# Antibody Fv variants against a DUF2508 family protein

Target, a DUF2508 family protein from Eubacteriales (residues written without a prefix): MKHLTRQEKKCQKERRALMAELDAATQALRANEKAFQEALDPFVIEQLTYQHAALRCRSRVLLRLLRKEDAPCR

Starting Fv (heavy chain H:, light chain L:, each numbered sequentially): VH: QVQLVQSGAEVKKPGASVKVSCKAFGYTFTDFYIHWVRQAPGQGLEWVGWIKPKSGDTNYAQKFQGRVTMTRDTSISTAYMELSRLRSDDTAVYYCARSAEYDGIIYGFGYWGQGTMVTVSS VL: DIQMTQSPSSVSASVGDRVTIACRASQSVLILLNWYQQRPGKAPQLLIYAADNLQSGVPSRFSGSGSGTDFTLTINSLQPEDFATYYCQQDLSYPSTFGGGTKLEIK

The two are predicted to dock like this:
């Protein structure tokens, strides 16, 4: 029977949480890009532009956490 | 700039061992893992494992566990991969590689050695 | 382990053509998918990292797309130097794994 240490269990939980957040940010970016294709209202276009920038920044923060040399549980 | 220079081609008999070296230039050797990837003639790429030069810690693909040993000498910025109990299907070009990095984010293998041909034949 | 399946295994094309190469992962790799070009007798070279980012020095005729399990490399307006073998690679988890390759040949 195989069991994880307390440290290993914590590490796997952290990595899974980061992966879920990156997946969500990626899906949100796709939805934003699709909405741009349909947007006609200049105010809606402006909202989509700010949302896009925020999601790109969040994606990069999450990548930095996942892709450091010392990233959890690679 | 960043460069990885590997040792020369080797011809070995089944059952022997081979040790390939990879000397790093143009960056702080202890800051990045060294990965090893092999390619049999006419075949695709296969990841063998990595070494952390700072600590000497390693991670090997299960297929090579027990036959591969990765080491390094930080004083000469050189990584080594030794493969033992060679058989004919170990015939391949062996590459060392380092990750690309921007702003603390590790990306794919941005820098490769020139490759070392290891031929295992009776 | 995550298996990477590339298609087609080979493609014949002419200079100026547009080529699309597919890569499928056996489970989600998020956006942690890289593309490499390998010319005969040479080491692989990184083309695209994290699904759609061009490595420095790579011509803009190359592009990548996809996330999760399905990814695509596109080469617009093929040049003579583009005839090579292309590999995808997941680097989300170890062992890092590569697709079987796509050989792009001159027609």
């Amino acid at each position: 029977m195989k069991h994880l240490t307390r440290q290993e269990k914590k590490c796997q939980k952290e990595r899974r949480a980061l992966m879920a957040e990156l997946d969500a940010a990626t899906q949100a970016l796709r939805a934003n890009e699709k909405a741009f294709q349909e947007a006609l209202d200049p105010f809606v276009i402006e909202q989509l532009t700010y949302q896009h920038a925020a999601l790109r920044c969040r994606s990069r923060v999450l990548l930095r956490l996942l892709r450091k040399e010392d990233a959890p549980c690679r | 700039q960043v460069q990885l220079v590997q040792s020369g081609a080797e011809v070995k008999k089944p059952g022997a061992s081979v040790k390939v070296s990879c000397k790093a230039f143009g960056y702080t050797f202890t800051d990045f893992y060294i990965h090893w990837v092999r390619q049999a003639p006419g075949q695709g790429l296969e990841w063998v494992g990595w070494i952390k030069p700072k600590s000497g810690d390693t991670n090997y693909a299960q297929k090579f566990q027990g036959r591969v040993t990765m080491t390094r000498d930080t004083s000469i910025s050189t990584a080594y991969m030794e493969l033992s109990r060679l058989r004919s299907d170990d015939t391949a070009v062996y590459y060392c590689a380092r990750s690309a990095e921007y702003d603390g984010i590790i990306y794919g293998f941005g820098y490769w050695g020139q490759g070392t041909m290891v031929t295992v034949s009776s | 382990d995550i298996q990477m399946t590339q298609s087609p295994s080979s493609v014949s094309a002419s200079v100026g053509d547009r080529v699309t190469i597919a890569c499928r992962a056996s489970q989600s790799v998020l956006i942690l998918l890289n593309w490499y070009q390998q010319r005969p007798g040479k080491a692989p070279q990184l083309l695209i990292y994290a699904a759609d980012n061009l490595q420095s020095g790579v011509p803009s005729r190359f592009s990548g797309s996809g996330s999760g399990t399905d990814f695509t490399l596109t080469i617009n307006s093929l040049q003579p130097e583009d005839f090579a073998t292309y590999y995808c690679q997941q680097d989300l988890s170890y062992p890092s794994t590569f697709g079987g390759g796509t050989k792009l040949e001159i027609k």

None of these binders was made or assayed; all structures and binding effects are predictions.

## 1. L:L30F

Predicted affinity class for L:L30F: severely compromised. The CDR-L1 leucine had rested against the target's helical M19 and D23. The variant could not be placed reliably, perhaps because the ring was too bulky for that surface.

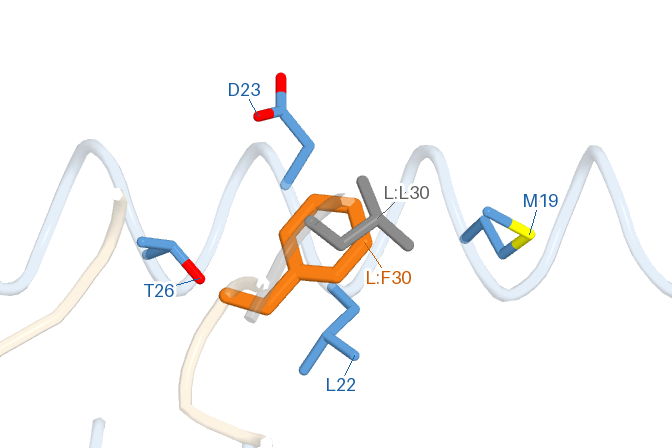
L:L30F beside M19, L22, D23 and T26, with the old side chain gray, the new one orange and target residues blue. Here and below, any dashes link polar atoms that lie close in one sampled model; only those that persist from model to model count as bonds in the text.

## 2. L:L32I/L:L92W

According to the prediction, L:L32I/L:L92W bound worse than the working design, still the starting Fv. L:L32 had lain against R67, while L:L92 touched M19 and made a backbone hydrogen bond to R15. No dependable pose emerged, and neither substitution could be blamed alone.

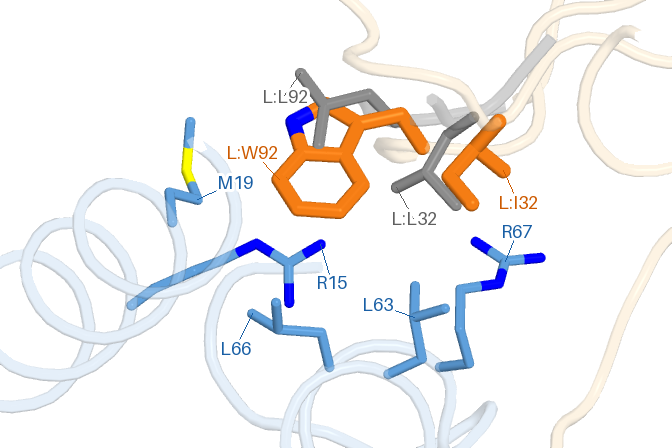
L:L32I/L:L92W with target R15, M19, L63, L66 and R67.

## 3. L:S96Y

L:S96Y was predicted to leave the Fv far better able to bind. The CDR-L3 serine had made no lasting contact, whereas tyrosine hydrogen-bonded to the backbone of D70. H:Y33 also moved from E69 to D70 and A71, suggesting that the longer side chain helped settle this target loop in a new arrangement. The variant became the working design.

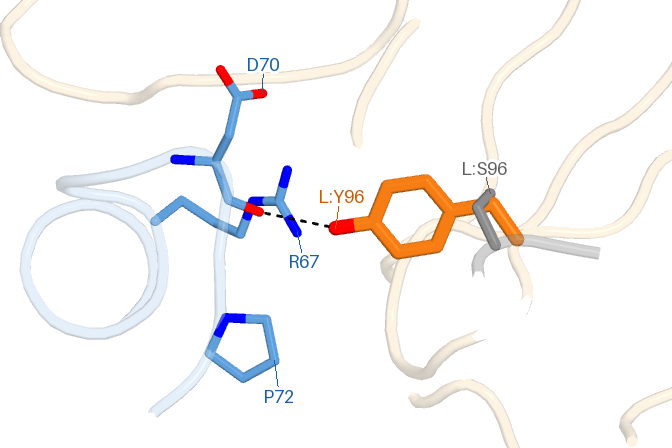
L:S96Y with target R67, D70 and P72.

## 4. H:S99R/L:Y96K

Computed affinity after H:S99R/L:Y96K: sharply reduced. H:S99 had hydrogen-bonded to D70, and L:Y96 to its backbone. Although positive charges could complement an aspartate, the variant's pose was uncertain; the long side chains may not have fitted.

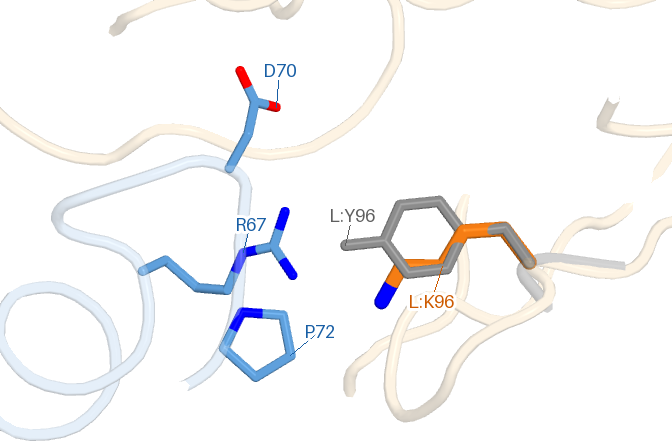
L:Y96K laid onto the earlier pose, with target R67, D70 and P72.

## 5. H:D103E

H:D103E was flagged as probably indistinguishable from the working design in predicted affinity. This CDR-H3 position lost its salt bridge with R64 but kept the backbone hydrogen bond, so that bridge appeared dispensable. The aspartate was retained.

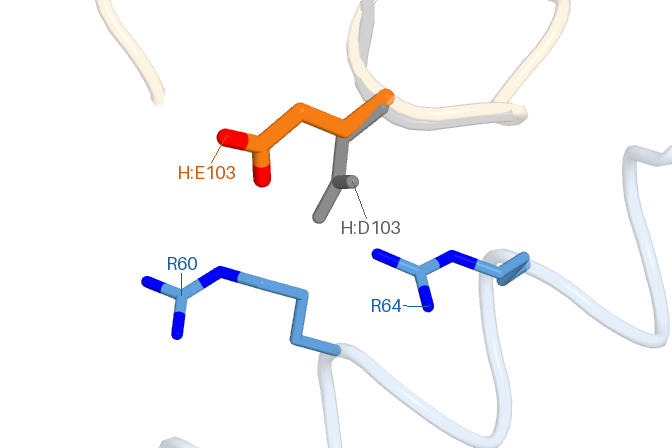
H:D103E with target R60 and R64.

## 6. L:I31M

Per the model, binding after L:I31M moved downward. Isoleucine had spanned L22 and L63, hydrophobic residues on separate helical stretches, while methionine touched T26 instead. The compact, branched side chain seemed better suited to that patch.

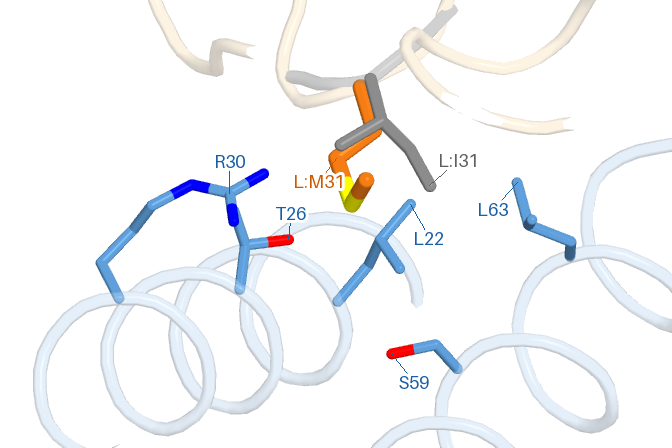
L:I31M with target L22, T26, R30, S59 and L63.

## 7. H:Y33T

Predicted affinity class for H:Y33T: essentially unaltered. Threonine in CDR-H1 kept the backbone hydrogen bond to D70 and the packing against D70 and A71, suggesting that the ring was unnecessary. Elsewhere, H:K52 engaged A71, while packing of L:I31 on L63 and L:D91 on R67 disappeared. The substitution was not carried forward.

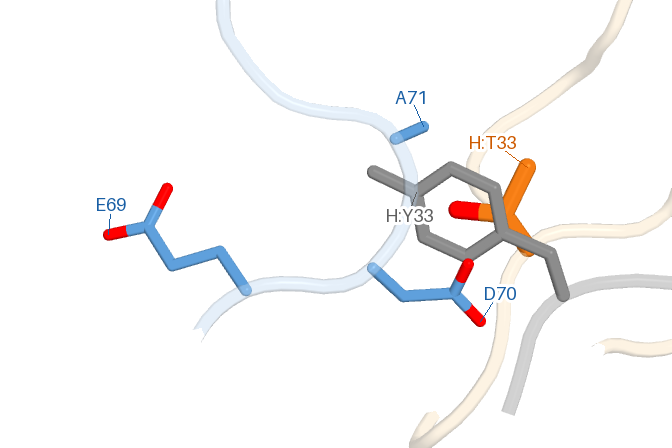
H:Y33T with target E69, D70 and A71.

## 8. L:D52G/L:L92K

According to the prediction, L:D52G/L:L92K bound far worse than the working design. Glycine removed the CDR-L2 salt bridge with R56. Lysine preserved the contacts with R15 and M19, but some contacts of other residues with R67 and R30 were lost. Both substitutions made the Fv more positive against an arginine-rich face, a plausible shared cause.

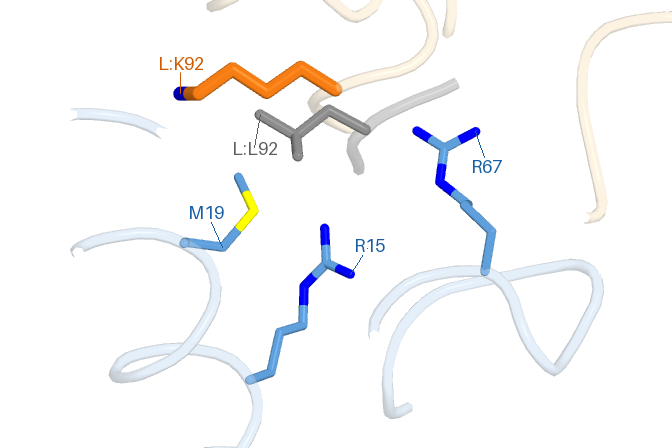
L:L92K with target R15, M19 and R67.

## 9. L:Y96E

L:Y96E was expected to leave the Fv much less able to bind. Glutamate lost the hydrogen bond to the D70 backbone and only grazed R74. The pose shifted, and H:Y33 returned from D70 and A71 to E69. A carboxylate was probably a poor neighbour for acidic D70.

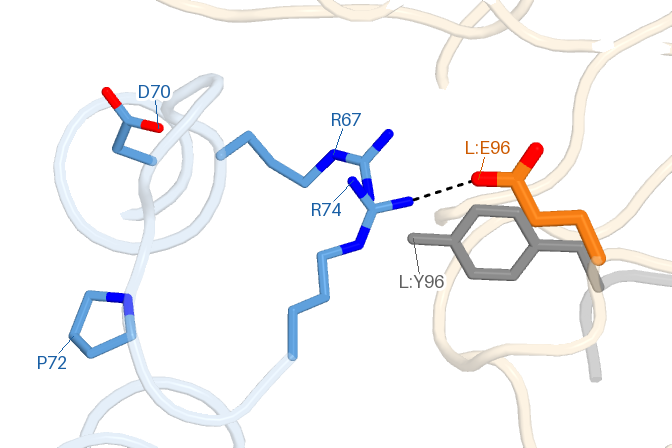
L:Y96E with target R67, D70, P72 and R74.

## 10. H:I106N/L:L92R

Modelled affinity after H:I106N/L:L92R: greatly reduced. H:I106 had paired backbone to backbone with R67 and lain along R67, E69 and D70, while L:L92 had covered M19. The variant gave no trustworthy pose, possibly because both nonpolar side chains had become polar.

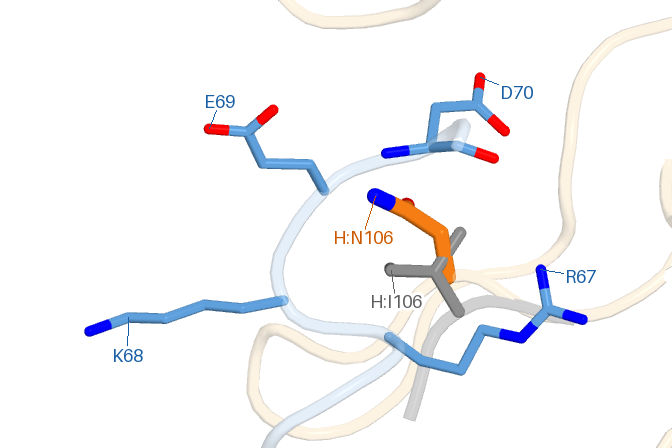
H:I106N with target R67, K68, E69 and D70.

## 11. H:Y102E/H:Y107T

The prediction flagged H:Y102E/H:Y107T as probably tighter than the working design. H:Y102 had leaned on R60, which glutamate scarcely reached; conversely, H:T107 settled against R67, which tyrosine had only brushed. H:I105 and L:D91 stopped packing against R67. A closer fit or the added negative charge may have helped, but the effects were not separated. Both substitutions joined L:S96Y in the working design.

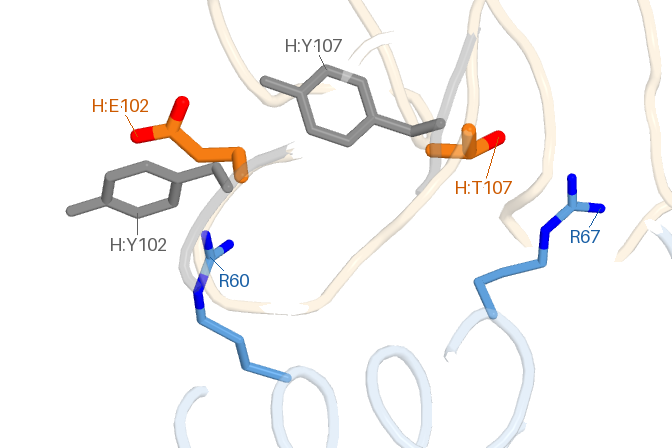
H:Y102E/H:Y107T with target R60 and R67.

## 12. H:W50M/H:D103W

Per the model, binding after H:W50M/H:D103W fell below that of the new working design. Methionine lost the CDR-H2 contact with A71. H:W103 kept the backbone hydrogen bond to R64 but lacked the aspartate's salt bridge, by then made with R60. H:Y33 also left D70 and A71 for E69 and R74. Either substitution could have been responsible.

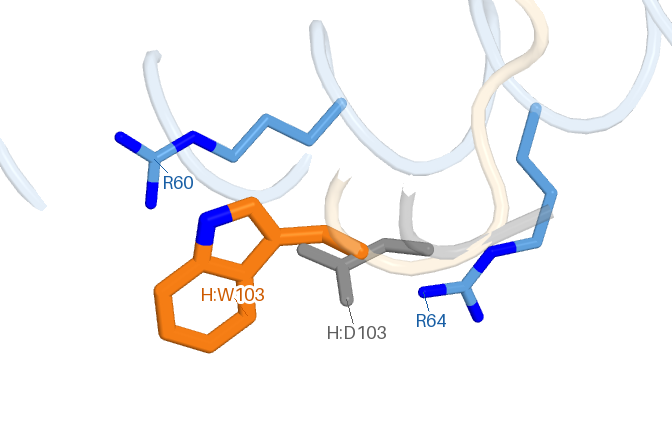
H:D103W with target R60 and R64.

## 13. L:D91S/L:Y96A

Computed affinity class for L:D91S/L:Y96A: heavily compromised. L:D91 had held R67 through a salt bridge and a backbone hydrogen bond, and L:Y96 rested on P72 in this working design. The variant's placement was unresolved, but losing both the charge and the ring likely left CDR-L3 with little grip.

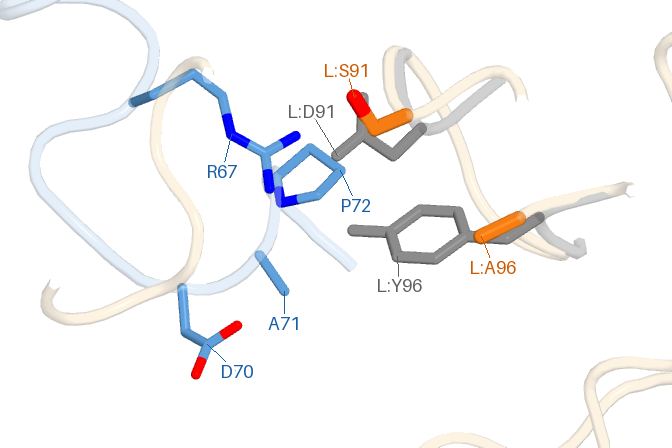
L:D91S/L:Y96A laid onto the earlier pose, with target R67, D70, A71 and P72.

## 14. H:I105T/L:Y49L

According to the prediction, H:I105T/L:Y49L bound much worse than the working design. Threonine kept isoleucine's contacts with R60 and L63 but traded packing against R64 for a backbone hydrogen bond to R67. Leucine lost the framework tyrosine's hydrogen bond to R60. The pose shifted and H:Y33 left D70 and A71; new contacts, including an H:E101 salt bridge with R56, apparently did not compensate.

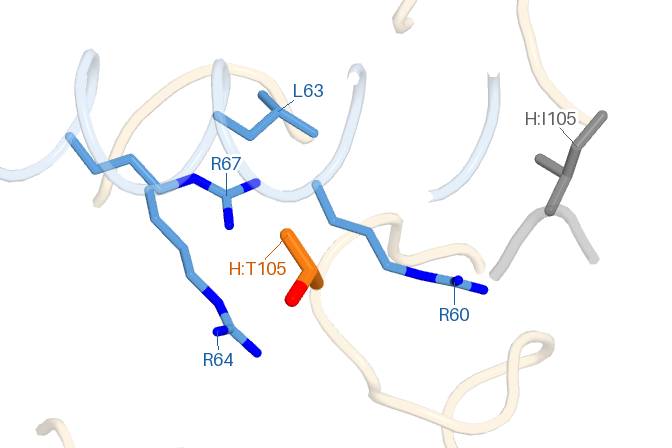
H:I105T with target R60, L63, R64 and R67, the old binder laid onto the new pose.

## 15. H:D57S/L:D91N

H:D57S/L:D91N was predicted to leave the Fv far less able to bind. No reliable complex was obtained. H:D57 had lacked a steady partner, whereas L:D91 had paired with R67, so neutralizing the latter was the likelier cause, though it was never tried alone.

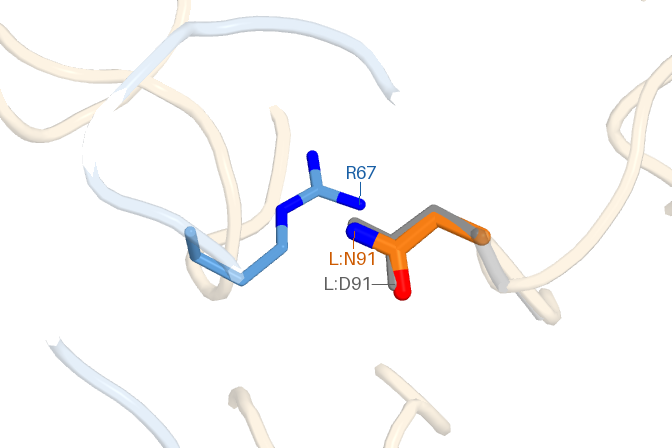
L:D91N laid onto the earlier pose, with target R67.

## 16. L:L30I

Predicted affinity after L:L30I: about unchanged. Isoleucine covered M19, L22 and D23 as leucine had, although L:S67 lost its backbone hydrogen bond to R30. Given the earlier phenylalanine result, this site appeared to prefer a medium aliphatic side chain. Leucine stayed.

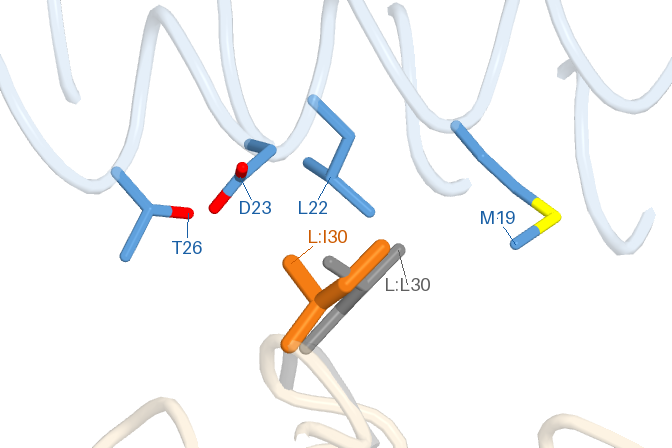
L:L30I with target M19, L22, D23 and T26.

## 17. H:I105F

The model flagged H:I105F as probably much looser than the working design. Isoleucine had nestled among R60, L63 and R64; phenylalanine kept only R64, and H:Y33 slipped from D70 and A71 to E69. The ring may have been too large to sit along the helix.

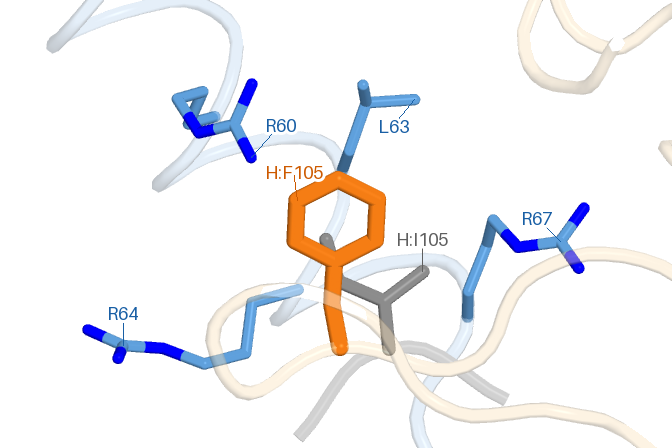
H:I105F with target R60, L63, R64 and R67.

## 18. L:L32E

Per the model, binding after L:L32E moved steeply downward. Glutamate replaced leucine's packing against R67 with a salt bridge. H:I105 and H:I106 gained packing on R67, but H:Y33 lost D70 and A71. The new bridge may not have repaid the cost of burying a charge and disturbing the target loop.

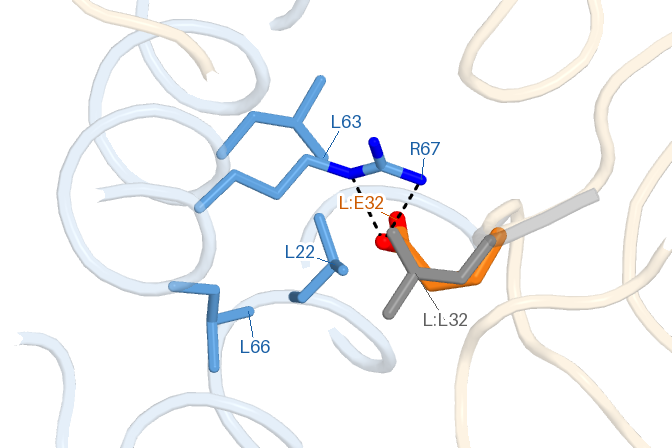
L:L32E with target L22, L63, L66 and R67.

## Final design

The best design carried L:S96Y/H:Y102E/H:Y107T and was predicted to bind far better than the start, in a confidently modelled complex.

Final Fv: VH: QVQLVQSGAEVKKPGASVKVSCKAFGYTFTDFYIHWVRQAPGQGLEWVGWIKPKSGDTNYAQKFQGRVTMTRDTSISTAYMELSRLRSDDTAVYYCARSAEEDGIITGFGYWGQGTMVTVSS VL: DIQMTQSPSSVSASVGDRVTIACRASQSVLILLNWYQQRPGKAPQLLIYAADNLQSGVPSRFSGSGSGTDFTLTINSLQPEDFATYYCQQDLSYPYTFGGGTKLEIK

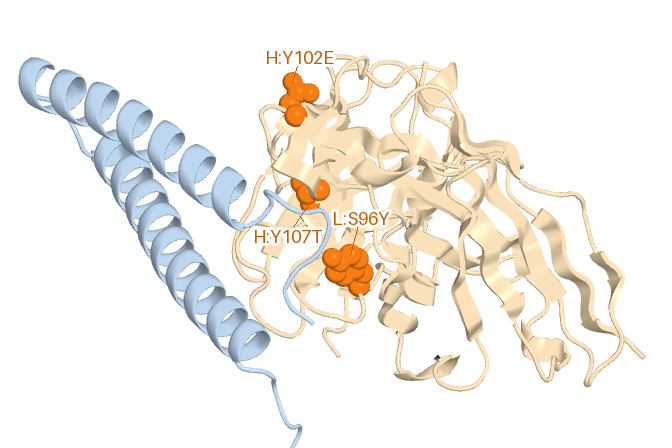
The whole final complex, with the target pale blue, the binder pale orange and side chains differing from the start as orange spheres.

## What the target wanted from a binder

Along the helices, the predictions favored medium aliphatic side chains: leucine or isoleucine at L:30 against M19, L22 and D23, L:I31 across L22 and L63, and H:I105 among R60, L63 and R64. L:L92 also covered M19, though it was only changed in pairs.

R67 was best surrounded by L:L32, L:D91, H:T107 and the H:I106 backbone, combining packing, charge and hydrogen bonds. L:D52 and H:D103 supplied acids for R56 and R60, with L:Y49 also bonding to R60. The evidence for these acids came from paired substitutions.

At the D70–P72 loop, the predictions favored tyrosine at L:96, the only single substitution that improved computed binding. H:S99 hydrogen-bonded to D70, H:W50 lay against A71, and H:33 accepted tyrosine or threonine. Variants in which H:Y33 left D70 and A71 consistently fared worse.

The predictions disfavored phenylalanine at L:30 or H:105, methionine at L:31, and glutamate at L:32 or L:96, as well as every pair that removed an acid or added lysine or arginine. Negative charge appeared to suit this arginine-rich target, provided it spared the aliphatic contacts and stayed clear of D70.